The starting design is an 80-residue helical minibinder against an N-acetyltransferase.

Target sequence: MDTRTARLSLHPVDELEARRIRDRAPDTDDTWADDYPFDGDLAAIGGFLRATEQNGDQRPFGYYQIRRQSDGLAVGGIGFKGRPDGDVVEVGYGLAPSARGQGYATEALMTVMQIAAAHGVTTIRADTDLDNVASQRTLEKAGFAQVGADSELYYFEARIAR

Starting design: MRVSLLEYLARREGRLPRAARRLFRFLSRFPSFRRLEVSEEEARRMLRRLEEFAREHEEEIRHRRYGDRQEVRAYLARPD

Predicted starting complex, target first:
């Protein structure tokens, strides 16, 4: 169920876990960094919960809690913005401020790209704000290429064979 | 008469509130949405529903979290 990387464990949350994240109400089995969840995780969790209520369990195309292996703490989230449309999916991610700048986002992105490929996805899309240089760099390092822009966002795409 | 929902909304994109425009752009990246054809009456209703959904979920959309595409599509298709 959880997918391990060199330094992370990506845990696909279920509905009960998602509600605890939404409510900032960890139970005794939850181990969260002091600055997790942050606003981006809450927005992602809100979308996951709405989709789950309407259309059932979104996994494996749901929200993954990013857990750091060195101390077991949840430090962010990465997930899909809905189930695939044909062979296309869109992803979003975020890290708590204390966990940024260490390559974790790139590591998590590469891992969810492999998860999506295992389910027949060949095109993965992402976007980021025009002024979010860190996210633009992260996407490039993970193998995404910028494919467009509008007045608010850059649009990125990665093609994967499998 | 049937019209492309994508083209109908794109022509009106400049007048959409920011959250609704962002939601429209997200949906427009997916083939199933791009191919959707509806009557003009349905297109007008779906435009209003898009604005309503975007207003209701403005904070999540501001963080580029839209939920499930099929949830949004079902909301757009709701009868009056």
């Amino acid at each position: 169920m959880d997918t391990r990387t060199a330094r992370l464990s990506l845990h696909p949350v279920d509905e009960l876990e998602a509600r605890r994240i939404r409510d900032r109400a960890p139970d005794t089995d939850d181990t969260w960094a002091d600055d997790y969840p942050f606003d981006g995780d809450l927005a992602a969790i809100g979308g996951f919960l709405r989709a789950t209520e309407q259309n059932g369990d979104q996994r494996p195309f749901g929200y993954y809690q990013i857990r750091r292996q060195s101390d077991g703490l949840a430090v962010g989230g990465i997930g899909f913005k809905g189930r695939p449309d044909g062979d296309v999916v869109e992803v979003g991610y975020g890290l708590a401020p204390s966990a940024r700048g260490q390559g974790y986002a790139t590591e998590a992105l590469m891992t969810v790209m492999q998860i999506a490929a295992a389910h027949g996805v060949t095109t993965i899309r992402a976007d980021t704000d025009l002024d979010n240089v860190a996210s633009q760099r992260t996407l490039e390092k993970a193998g995404f290429a910028q494919v467009g822009a509008d007045s608010e966002l850059y649009y990125f795409e990665a093609r994967i064979a499998r | 008469m049937r019209v492309s929902l994508l083209e109908y909304l794109a022509r009106r994109e400049g007048r959409l509130p920011r959250a609704a425009r962002r939601l429209f752009r997200f949906l427009s990246r997916f083939p199933s949405f791009r191919r959707l054809e509806v009557s003009e009456e349905e297109a007008r209703r779906m435009l209003r529903r898009l604005e309503e959904f975007a207003r209701e979920h403005e904070e999540e959309i501001r963080h580029r979290r839209y939920g499930d595409r099929q949830e949004v599509r079902a909301y757009l298709a709701r009868p009056d």

All structures here are modelled, and every effect on binding is predicted from them rather than measured.

Binder helix 2 lies against the target's strands and adjoining loops, pairing Arg18, Arg22, Arg25 and Arg29 with target Glu152, Asp150 and Glu90. Binder helix 4 meets the target helix carrying Ala43 and Arg50. The following loop reaches target Lys81, Asp127 and Asp129, and helix 5 begins beside target Asp85. Each mutant is compared with the parent sequence, the best design so far.

## Mutant 1

Together, p.Arg25Lys and p.Phe30Asn reduce predicted binding. In the parent sequence, binder Arg25 forms a salt bridge with target Asp150, and binder Phe30 rests against target Asp85. The mutant cannot be placed reliably. A shorter cation or the missing aromatic ring could be responsible, but the two are not separated.

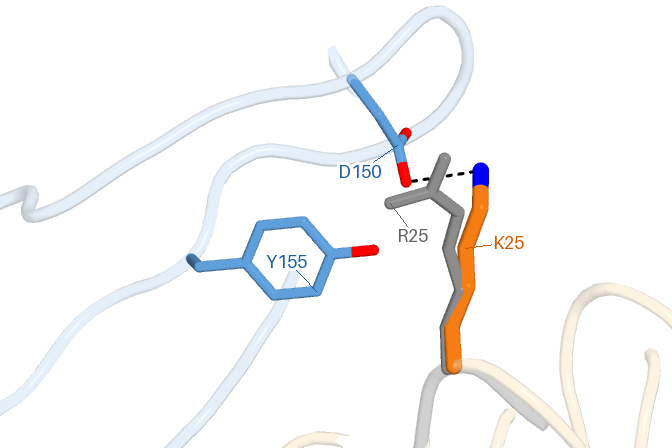
p.Arg25Lys, with the old side chain gray, the new one orange, and target Asp150 and Tyr155 blue. Only one of the repeated predictions is pictured each time, with dashes for its possible hydrogen bonds; some don't hold up in repeat predictions, and the text doesn't count them.

## Mutant 2

The p.Arg18Val mutant ranks lower. Binder Arg18 lies against target Glu152 and pairs with its charge, whereas valine yields no dependable pose. A short hydrocarbon side chain probably makes a poor partner for this carboxylate.

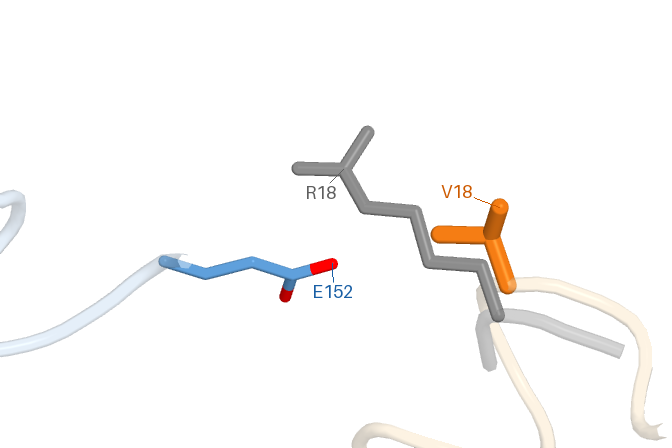
p.Arg18Val beside target Glu152.

## Mutant 3

With p.Arg18His and p.Asp68Ser, predicted binding is essentially unchanged. Binder His18 replaces the salt bridge to target Glu152 with a hydrogen bond, which valine could not offer. Binder Ser68 loses aspartate's hydrogen bond to target Asn55 and only grazes the surface. The mutations may both be neutral or may cancel, and neither is kept.

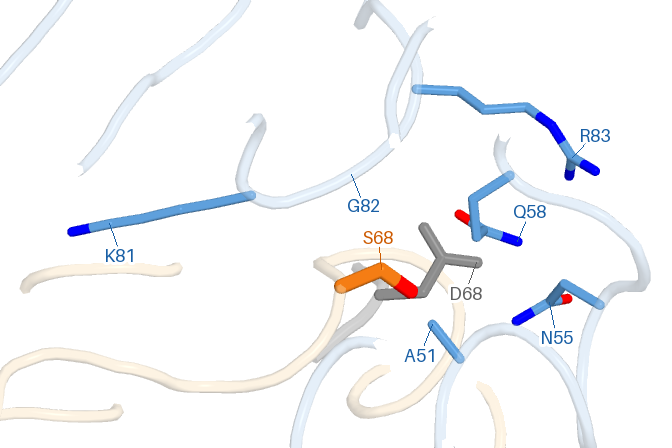
p.Asp68Ser near target Ala51, Asn55 and Lys81.

## Mutant 4

Introducing p.Arg65Ser gives a predicted gain. Binder Arg65 lies against target Ala43, Ala44 and Gly92, but also close to the positive charge of Lys81. Serine stays against Ala43 and hydrogen-bonds to its backbone. Relief of repulsion and the new bond plausibly outweigh the loss of binder Tyr66's backbone bond to target Arg50. This becomes the parent sequence.

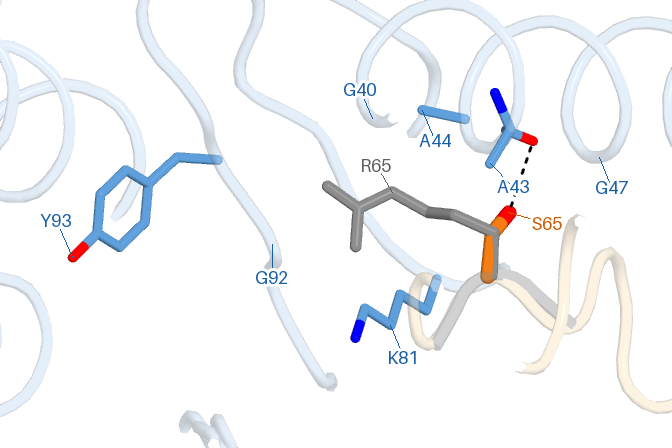
p.Arg65Ser among target Ala43, Ala44, Lys81 and Gly92.

## Mutant 5

The p.Arg64Lys mutant ranks about level with the parent sequence and is not retained. Binder Arg64 forms salt bridges with target Asp127 and Asp129. Lysine loses both, yet keeps the backbone hydrogen bond to target Lys81 and lies against Asp127 and Leu153. Backbone placement and packing may matter more here than the salt bridges.

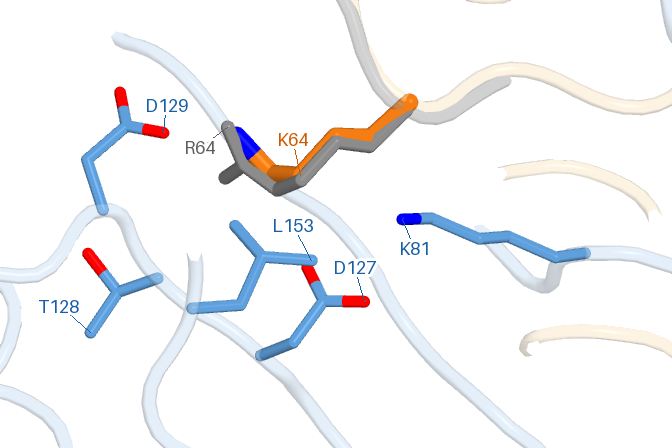
p.Arg64Lys with target Lys81, Asp127, Asp129 and Leu153.

## Mutant 6

Combining p.His63Gln and p.Arg64Phe is predicted to destabilize the complex greatly. Binder His63 normally covers target Asp39, Gly40 and Ala43, while binder Arg64 reaches the acidic pair Asp127 and Asp129. No reliable arrangement emerges for the mutant. Phenylalanine may suit that acidic site poorly, though removing histidine could also contribute.

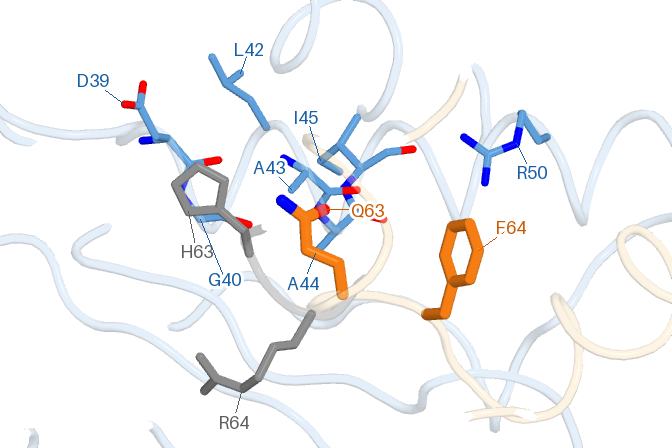
p.His63Gln and p.Arg64Phe laid onto the parent's pose, near target Asp39, Gly40 and Ala43.

## Mutant 7

The mutation p.Phe53Leu brings a large predicted loss. Binder Phe53, in helix 4, only brushes target Arg50, yet the leucine version has no trustworthy pose. Interface contacts do not explain this. The ring may support the binder's own fold.

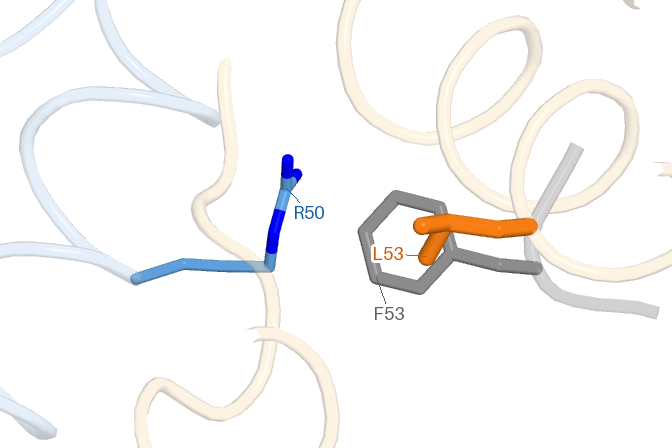
p.Phe53Leu laid onto the parent's pose, near target Arg50.

## Mutant 8

With p.Asp68Ala, predicted binding is improved. This binder loop residue gives up its hydrogen bond to target Asn55 and most of its contact with Ala51. Nearby, binder Tyr66 gains a hydrogen bond to target Asp127, binder Arg69 bonds backbone to backbone with target Lys81, and binder Gln70 meets target Gly82. Alanine may let the segment settle better, despite some lost packing elsewhere. It is carried forward.

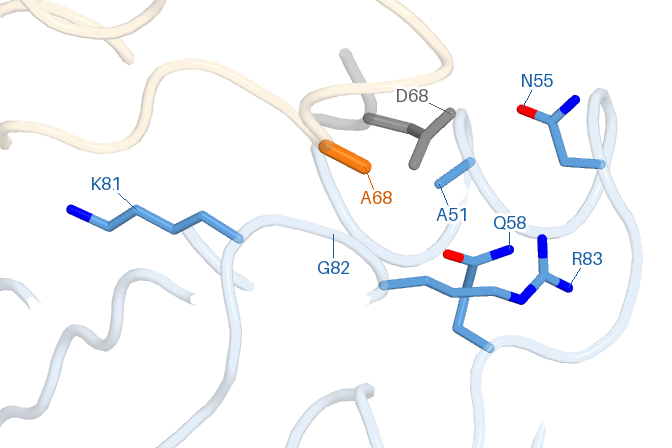
p.Asp68Ala near target Ala51, Asn55, Lys81 and Gly82.

## Mutant 9

The substitution p.Ala68Ser is predicted to diminish binding. Neither side chain makes much target contact, but binder Arg21 and Arg29 lose salt bridges to target Glu152 and Asp127, respectively. Binder Arg69 also loses its hydrogen bond to the backbone of target Arg83. The cost seems indirect, perhaps a shift in how the binder sits.

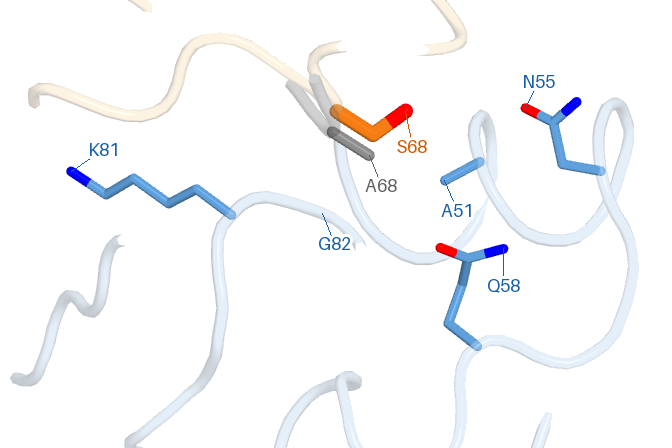
p.Ala68Ser near target Ala51, Asn55 and Gly82.

## Mutant 10

Pairing p.Ala68Ser with p.Arg69Phe is predicted to boost binding greatly. At the start of binder helix 5, Phe69 keeps the backbone bond to target Lys81 and the packing against Asp85. It gives up arginine's salt bridge to Asp85 and hydrogen bonds to the target backbone at Arg83 and Pro84.

Since serine alone ranks lower, the gain points to phenylalanine, at least alongside Ser68. The contacts do not show why, though a rigid ring may cover this loop at less cost than a flexible, hydrated cation. Both mutations enter the parent sequence.

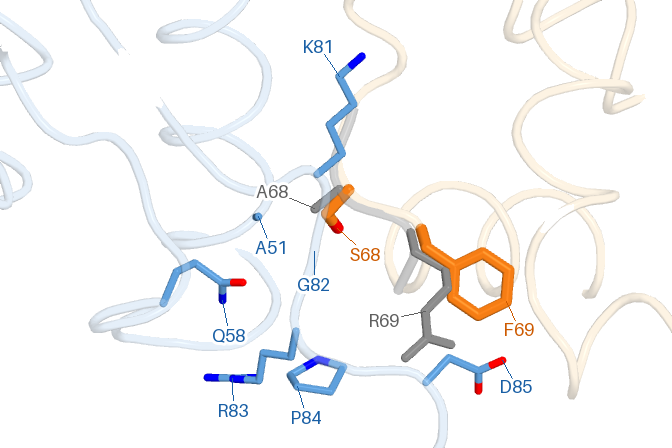
p.Ala68Ser and p.Arg69Phe beside target Lys81, Arg83, Pro84 and Asp85.

## Mutant 11

After p.Ala74Asn, predicted binding stays much the same. Binder Ala74, in helix 5, has no persistent target contact, and asparagine only skims target Asn55. The position appears peripheral, and alanine stays.

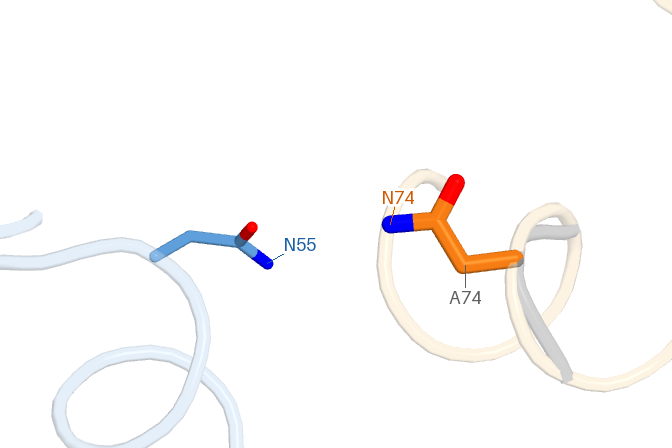
p.Ala74Asn near target Asn55.

## Mutant 12

The mutant carrying p.Arg18His and p.Gly67Asp ranks far lower. Binder His18 again hydrogen-bonds to target Glu152. Binder Asp67 gains a salt bridge to target Arg50, which glycine hardly contacts, but its loop neighbours lose hydrogen bonds: Arg64 and Tyr66 to target Asp127, and Ser65 to target Ala43. Loop distortion is a plausible cause, although Asp67 is not tested alone.

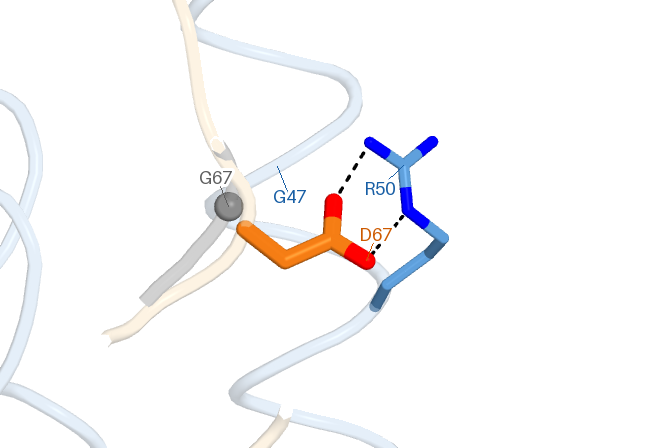
p.Gly67Asp beside target Gly47 and Arg50.

## Mutant 13

The mutation p.Glu71Gln leaves predicted binding about unchanged and is set aside. In binder helix 5, glutamine loses glutamate's salt bridge to target Arg50, keeps contact with Gln54 and adds Ala51. Binder Tyr66 also loses its bond to target Asp127, so neither polar interaction looks essential.

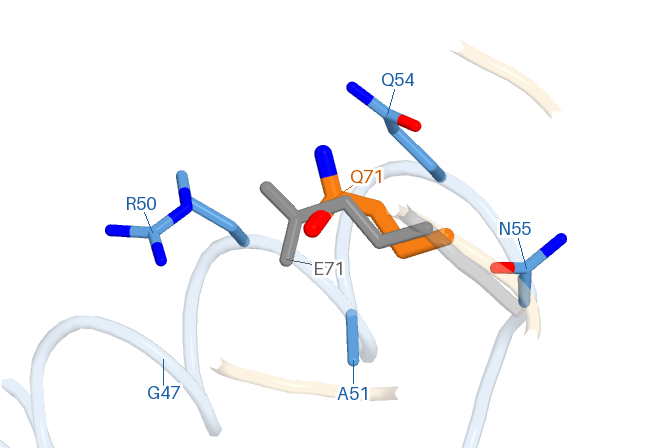
p.Glu71Gln with target Arg50, Ala51 and Gln54.

## Mutant 14

With p.Gly67Ala, predicted binding is sharply reduced. Both residues make only glancing contact with target Gly47 and Arg50, but binder Ser65 and Tyr66 again lose their hydrogen bonds to target Ala43 and Asp127. Since one methyl group suffices, the loop probably needs a backbone shape or close fit that only glycine allows.

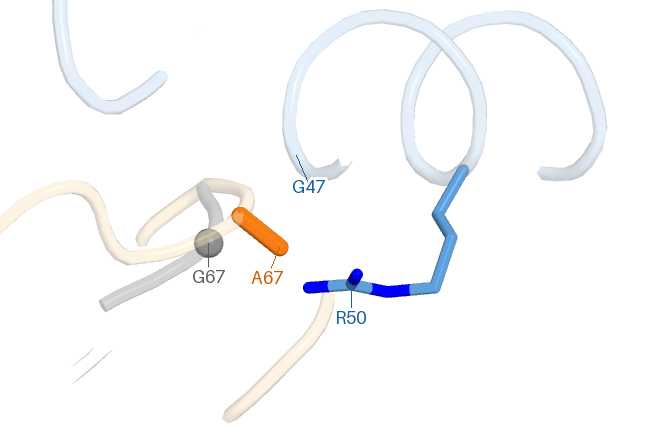
p.Gly67Ala beside target Gly47 and Arg50.

## Mutant 15

Together, p.Arg22Trp and p.Phe33Tyr produce a large predicted loss. Binder Arg22 forms salt bridges with target Asp129 and Glu152. Tryptophan hydrogen-bonds to Glu152 and lies against target Leu153, but supplies no charge. Binder position 33, in helix 3, scarcely reaches target Asp85 with either ring. Lost charge pairing is a reasonable but unisolated explanation.

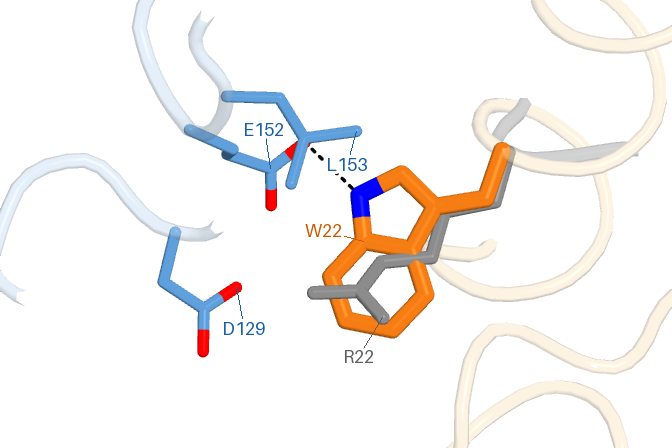
p.Arg22Trp with target Asp129, Glu152 and Leu153.

## Mutant 16

The change p.His57Trp is predicted to destabilize the complex. In binder helix 4, tryptophan still rests on target Arg50 but lacks histidine's hydrogen bond to it. Binder Glu60 also loses its salt bridge to Arg50, and binder His63 leaves target Gly40. The larger ring may displace this helix.

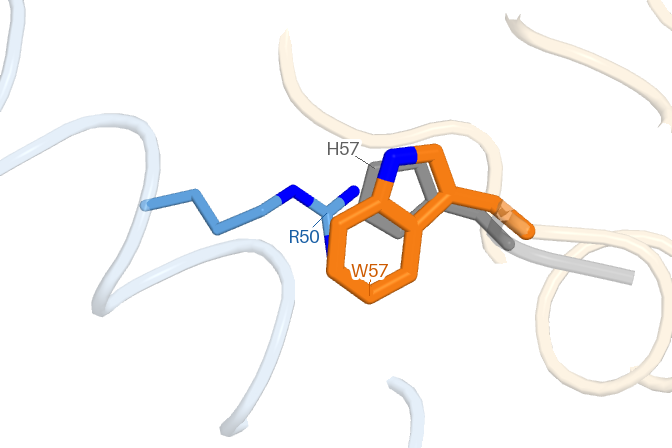
p.His57Trp beside target Arg50.

## Mutant 17

The p.Phe26Tyr mutant ranks much lower. In binder helix 2, either ring lies against target Lys81 and Glu90, and tyrosine adds a hydrogen bond to the Lys81 backbone. Binder His63 loses contact with target Gly40, which hardly explains so large a drop. Burying the hydroxyl may cost more than its bond returns.

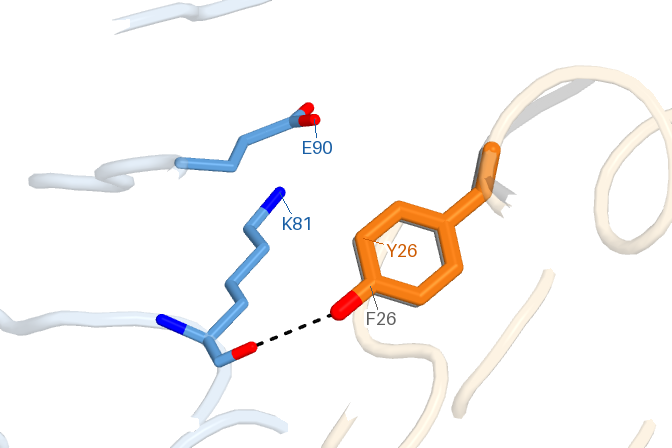
p.Phe26Tyr against target Lys81 and Glu90.

## Final design

Mutant 10 is the best overall and ranks far higher than the starting design. Its net mutations are p.Arg65Ser, p.Asp68Ser and p.Arg69Phe, and its interface is confidently predicted.

Final sequence: MRVSLLEYLARREGRLPRAARRLFRFLSRFPSFRRLEVSEEEARRMLRRLEEFAREHEEEIRHRSYGSFQEVRAYLARPD

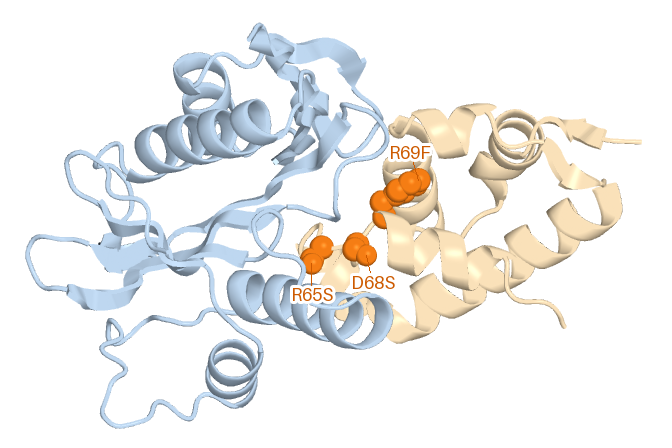
The final complex, with the target pale blue, the binder pale orange and side chains differing from the start as orange spheres.

The predictions favor a positively charged helix 2, with binder Arg18, Arg22, Arg25 and Arg29 facing the target's carboxylates and an unsubstituted Phe26 ring against target Lys81 and Glu90. In helix 4, binder His57 and Glu60 give target Arg50 polar partners, while binder His63 covers the nearby target helix.

In and just beyond the binder loop, they favor a long cation at 64, a small hydrogen-bonding residue at 65, glycine at 67, a small neutral residue at 68 and phenylalanine at 69. Positions 71 and 74 tolerate the amides tried. They disfavor arginine at 65 near target Lys81, a side chain at 67, valine at 18, a hydroxyl on Phe26, tryptophan at 57 and leucine in place of Phe53, even though that ring hardly meets the target.